Interviewer: What surface of the target does this antibody Fv cover?

Designer: The target is a thioredoxin, and the Fv covers a loop and the helices beside it, a patch of aromatic and isoleucine side chains bordered by charges. None of these binders has been made or tested, so structures and binding effects alike are predictions.

Interviewer: The target sequence is: MKLLPWKDVERFIKHSENNKDVFFVFFTVENNQICKIMKRIMYSVENKYKDRQDILFYEVNAIESGLYMQPGTEYQLLEVPTFCVIQNKKIKYLGHNFYPEEILVDWIDEVCE

The starting Fv is: VH: EVQLVESGGGLIQPGGSLRLSCAASGLTLSSDGMSWVRQAPGKGLEWVSVIFTGGQTYYADSVKGRFTISRDNSKNTLYLQMNSLRAEDTAVYYCARILLPLESWGQGTLVTVSS VL: DIQMTQSPSSLSASVGDRVTITCQASQDILNLLNWYQQKPGKAPKLLIYDLSSLQTGVPSRFSGSGSGTDFTFTISSLQPEDIATYYCQQLRSLPLTFGQGTRLEIK

How do we name residues?

Designer: Numbering is sequential along each chain, not by an antibody scheme. Binder residues carry VH or VL, and all others are the target's.

Interviewer: In the first trial, do VH L100→I and VL L30→I leave binding intact?

Designer: Yes, predicted binding is essentially untouched. VH I100 rests against I37, where leucine only grazed I34. VL I30 keeps the backbone hydrogen bond to R40 and adds contact with I41, while VL Y49 stops packing against Q33. The starting design remains our baseline, the best so far.

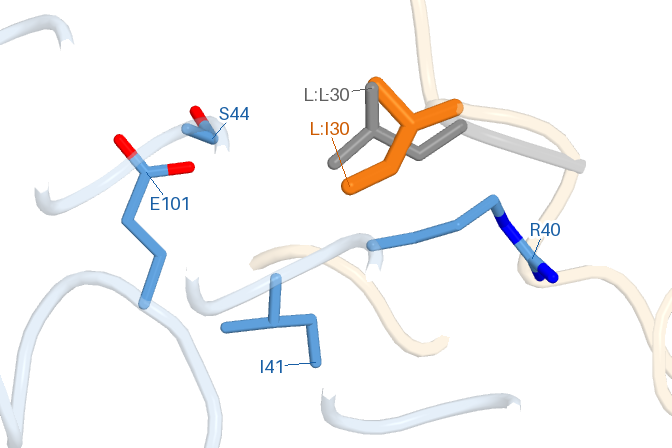
VL L30→I near R40 and I41, with the old side chain gray, the new one orange and target residues blue. In every panel, a dashed line is a polar contact in that particular model; the description keeps to bonds found in a majority of the models.

Interviewer: Do VH F52→V and VH Y58→L make it bind better?

Designer: No, modelled binding stays about the same, so neither is kept. VH V52 still meets Y99, P100 and I103, and VH L58 still meets I103. Smaller hydrophobic side chains apparently can stand in for these rings.

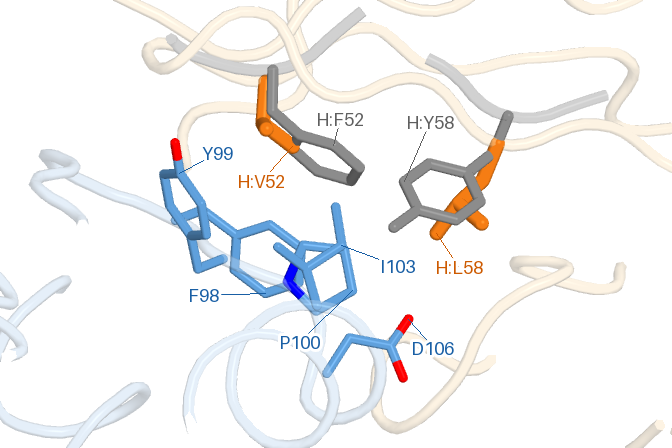
VH F52→V and VH Y58→L beside Y99, P100 and I103.

Interviewer: If VL D50→E were the only difference from the baseline, would binding remain the same?

Designer: No, it is predicted to decrease. Glutamate keeps the I37 contact and R40 salt bridge, and adds packing against R40 and a hydrogen bond to Q33. These contacts don't explain the loss. Aspartate stays.

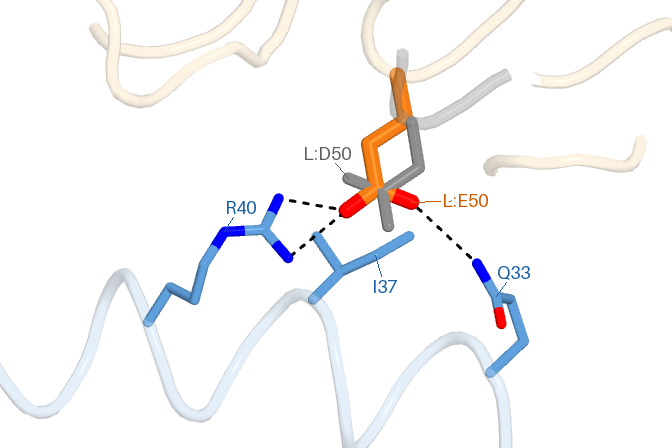
VL D50→E with Q33, I37 and R40.

Interviewer: Do VH S31→F and VL L96→Y leave binding intact?

Designer: Yes, and they improve it in the prediction. VH F31 keeps the backbone hydrogen bond to N97 and reaches L78 and E79. VL Y96 meets P100, where leucine had no steady contact. Both rings plausibly cover more loop surface, though neither can take sole credit. The pair enters the baseline.

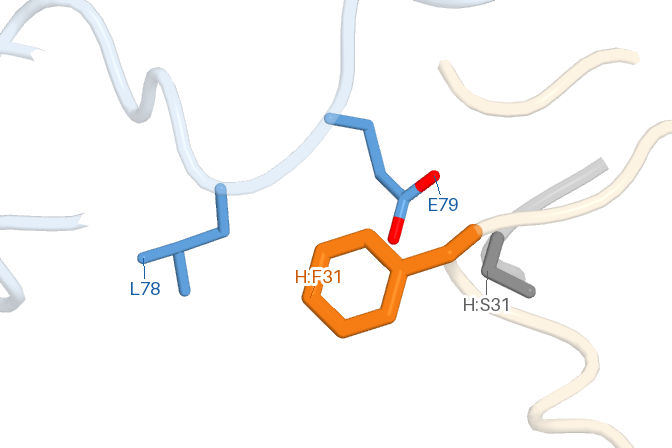
VH S31→F beside L78 and E79.

Interviewer: Do VL L30→F and VL L94→D strengthen binding?

Designer: No, computed binding is far worse, and both are dropped. VL F30 touches S44 but loses the backbone hydrogen bond to R40. VL D94 gives up leucine's packing against P100 and I103 and puts a negative charge near E102. Repulsion probably contributes, but either edit could be costly.

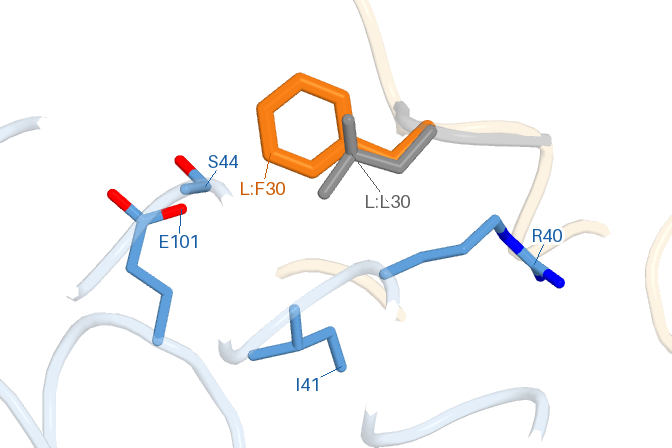
VL L30→F near R40, I41 and S44.

Interviewer: With only VH L99→Y, would binding remain the same?

Designer: Yes, it is expected to stay about level. Either side chain lies against F98, so the ring finds no new partner and leucine stays.

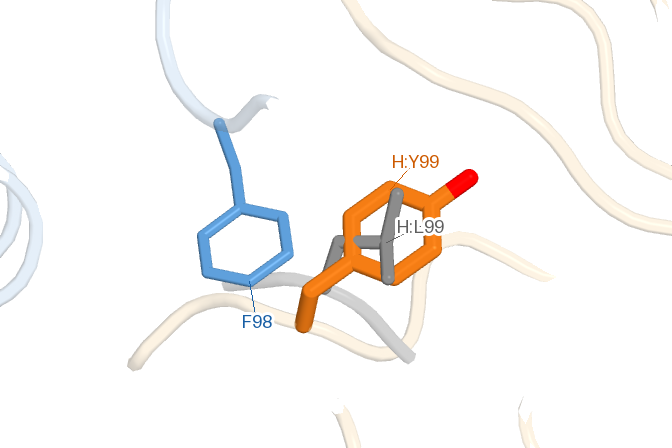
VH L99→Y beside F98.

Interviewer: Does binding hold up with VH T53→W and VL R92→Q?

Designer: No, they impair predicted binding and are discarded. Tryptophan spreads over the target's Q76, L94, G95 and H96 and makes a backbone hydrogen bond to Y99, but threonine's bond to the H96 backbone disappears. VL Q92 loses the E101 salt bridge. The added packing seemingly cannot repay those polar losses.

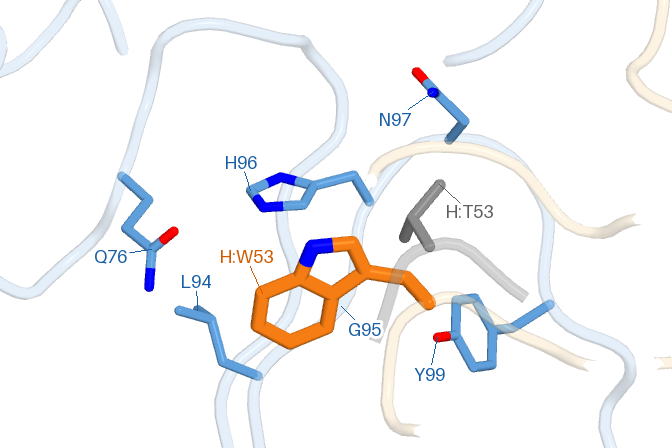
VH T53→W with the target's Q76, L94, G95, H96 and Y99.

Interviewer: Does VH D32→N make it bind better?

Designer: No, computed binding stays about the same. Both side chains only brush N97, which may be why removing the charge matters little. The baseline stands.

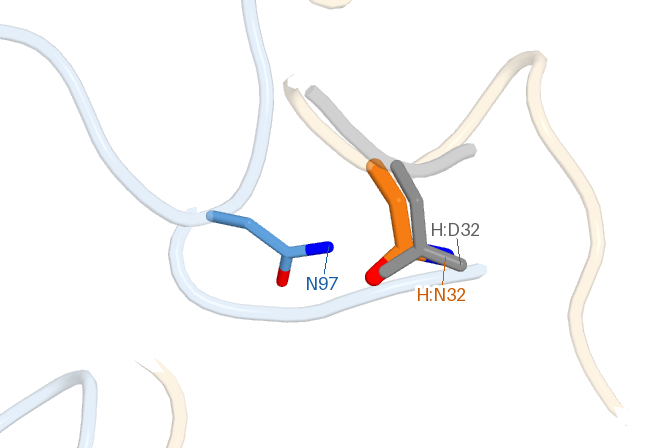
VH D32→N near N97.

Interviewer: Would binding stay the same with VL L94→Y alone?

Designer: No, it is predicted to fall. Leucine lies against P100 and I103 and makes a backbone hydrogen bond to E102, whereas tyrosine merely leans on E102. The ring may be too bulky to sit the same way, and leucine is retained.

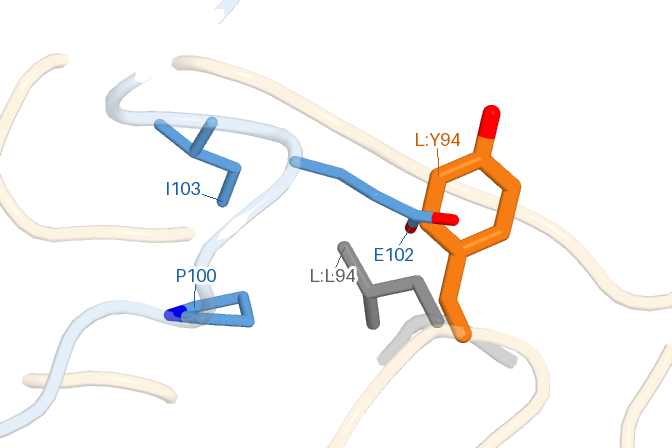
VL L94→Y beside P100, E102 and I103.

Interviewer: Does VH Y58→R leave binding intact?

Designer: Yes, and modelled binding improves. Arginine preserves tyrosine's contact with I103 and adds a salt bridge to D106. Its hydrocarbon stem and charged tip seem to suit this boundary between hydrophobic and acidic surface, where the earlier leucine offered only packing. It joins the baseline.

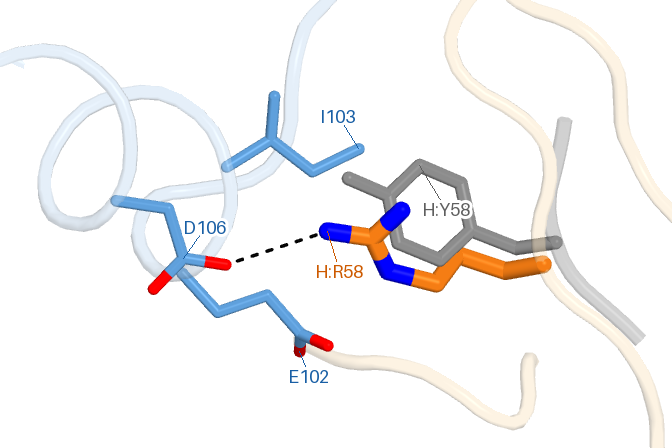
VH Y58→R with I103 and D106.

Interviewer: Do VL L32→D and VL D50→V improve binding?

Designer: No, predicted binding drops sharply, so neither is kept. The R40 salt bridge moves to VL D32, which loses leucine's contact with I41, while VL V50 still touches I37. Placing a charge beside a hydrophobic part of the helix may be costly, though the edits aren't separated.

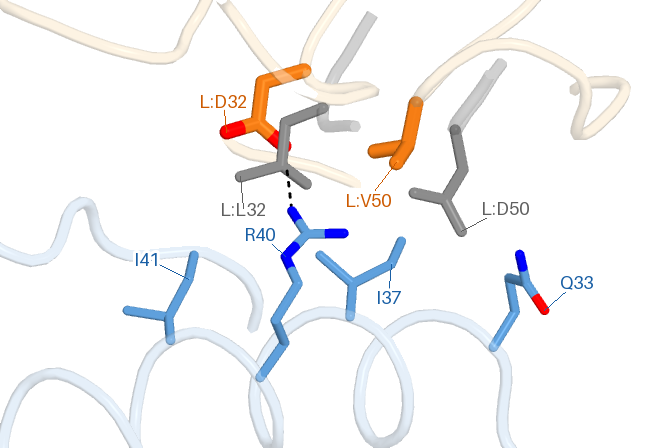
VL L32→D and VL D50→V near I37, R40 and I41.

Interviewer: If VH G55→K and VL L94→Q were the only differences, would binding remain the same?

Designer: No, it is expected to decrease. VH K55 finds no steady partner, where glycine grazed Y99. VL Q94 holds on to E102 but loses P100. That lost packing, or the loss of glycine's flexibility, could be responsible. The baseline stands.

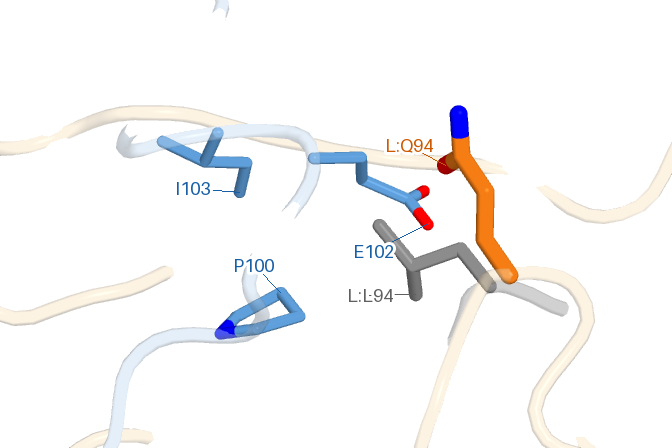
VL L94→Q beside P100, E102 and I103.

Interviewer: Does VL L94→E leave binding intact?

Designer: No, it impairs computed binding. The backbone hydrogen bond to E102 survives, but packing against P100 and E102 goes, and the two acids sit close together. Taken with the other replacements here, that suggests a preference for a moderately sized nonpolar side chain. Leucine stays.

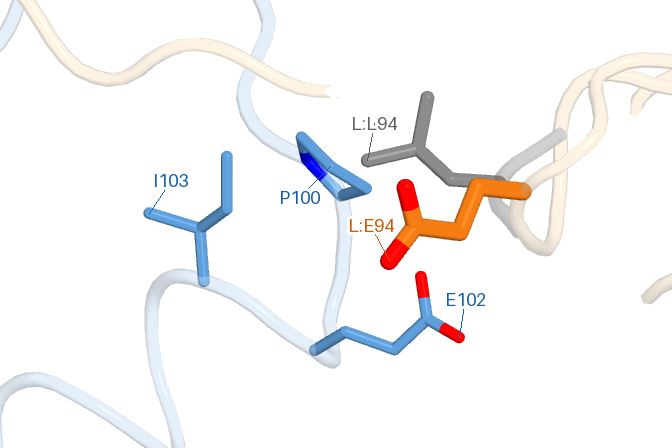
VL L94→E beside P100, E102 and I103.

Interviewer: Do VH Q56→E and VL S53→T make it bind better?

Designer: Yes, predicted binding goes up, and both enter the baseline. VH E56 keeps the hydrogen bond to Y99 and the packing against Y99, I103 and W107, and adds a hydrogen bond to W107, whose ring NH suits a carboxylate. VL T53, like serine, hardly reaches Q33. The new bond is a plausible cause, but no trial isolates it.

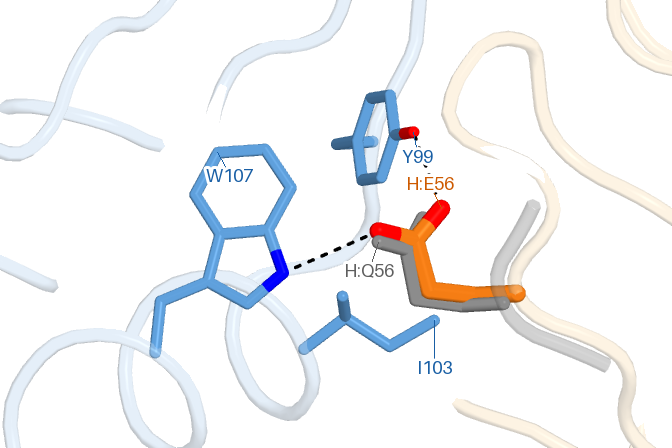
VH Q56→E with Y99, I103 and W107.

Interviewer: Would binding remain the same with VH F31→R and VH L99→Y?

Designer: Yes, about the same in the prediction. VH R31 trades contact with L78 for a salt bridge to E79, and VH Y99 trades F98 for N97 while keeping I34. The exchanges may balance out, and neither is adopted.

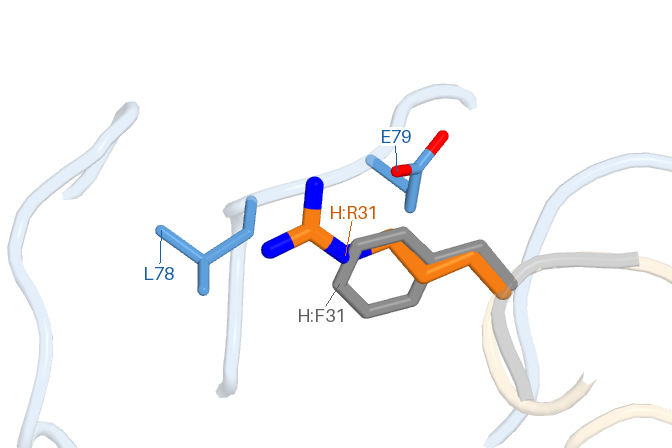
VH F31→R beside L78 and E79.

Interviewer: Do VH D32→N and VH L99→Y together leave binding intact?

Designer: Yes, modelled binding is essentially unchanged, and so the baseline stays. VH N32 remains at the fringe of N97. VH Y99 keeps F98 and swaps I34 for I37, one hydrophobic partner for another.

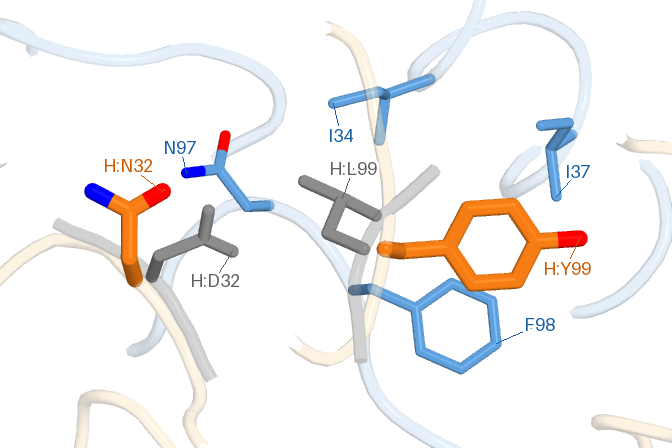
VH D32→N and VH L99→Y with I34, I37, N97 and F98.

Interviewer: Does VL S93→A improve binding?

Designer: No, predicted binding stays about level. Serine only skims E102 and alanine has no steady contact, so the hydroxyl appears to contribute little. The edit isn't kept.

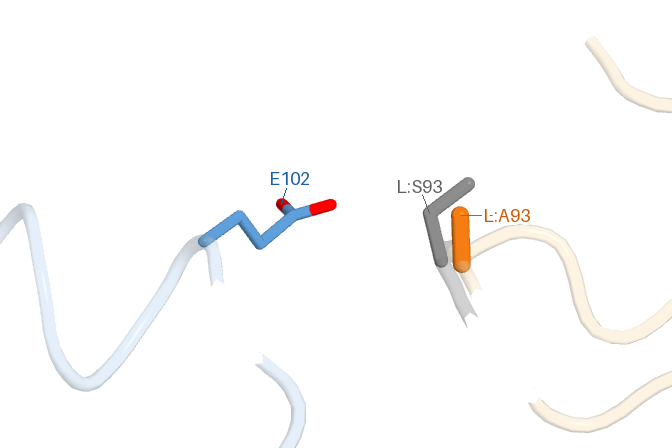
VL S93→A near E102.

Interviewer: If VH D32→N were the only difference from the current baseline, would binding remain the same?

Designer: Yes, it is computed to remain about the same. Again neither side chain does more than brush N97, and aspartate stays.

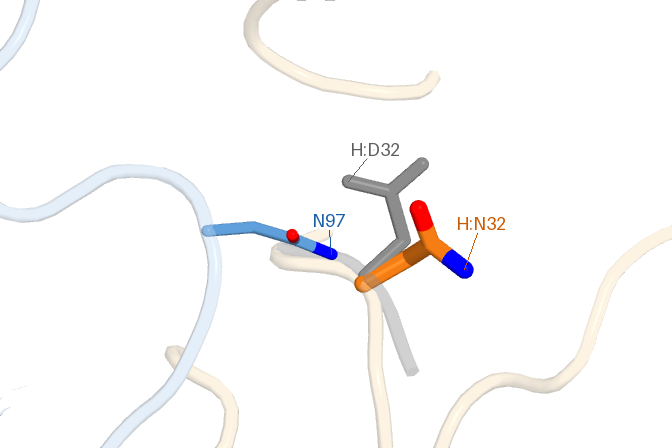
VH D32→N beside N97.

Interviewer: Which design comes out best overall?

Designer: The one carrying VH S31→F, VH Q56→E, VH Y58→R, VL S53→T and VL L96→Y. It is predicted to bind far better than the start, and its interface is modelled with confidence.

Its sequence is: VH: EVQLVESGGGLIQPGGSLRLSCAASGLTLSFDGMSWVRQAPGKGLEWVSVIFTGGETRYADSVKGRFTISRDNSKNTLYLQMNSLRAEDTAVYYCARILLPLESWGQGTLVTVSS VL: DIQMTQSPSSLSASVGDRVTITCQASQDILNLLNWYQQKPGKAPKLLIYDLSTLQTGVPSRFSGSGSGTDFTFTISSLQPEDIATYYCQQLRSLPYTFGQGTRLEIK

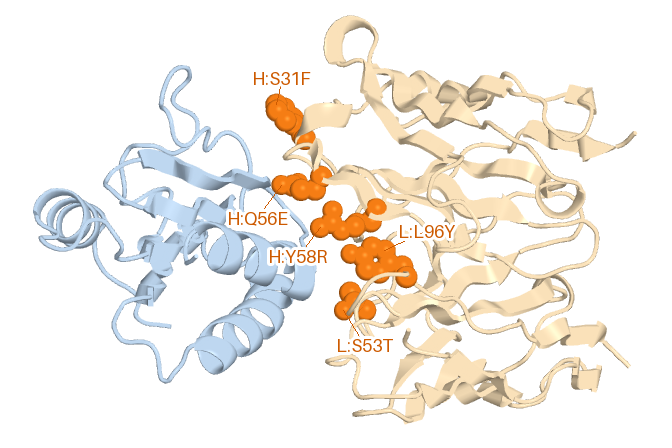
The final complex, with the target pale blue, the binder pale orange and side chains that differ from the start as orange spheres.

Interviewer: What does this target want from a binder?

Designer: The predictions favor hydrophobic cover for the centre: VH F52 on Y99, P100 and I103, VH L99 and VL L91 on F98, VH P101 on I34, and VL L32 on I41. Around it they favor matched polar partners: VH R58 for D106, VL D50 for R40, VL R92 for E101, VH E56 for Y99 and W107, and VH T53 for the H96 backbone. Rings at VH 31 and VL 96 are favored as a pair, though arginine also seems acceptable at VH 31.

They favor keeping leucine at VL 94, avoiding an acid or a bulky ring beside E102, and they disfavor lengthening VL D50. Less certainly, since the edits come in pairs, they argue against moving that acid to VL 32, or giving up hydrogen bonds to fit large rings at VL 30 and VH 53.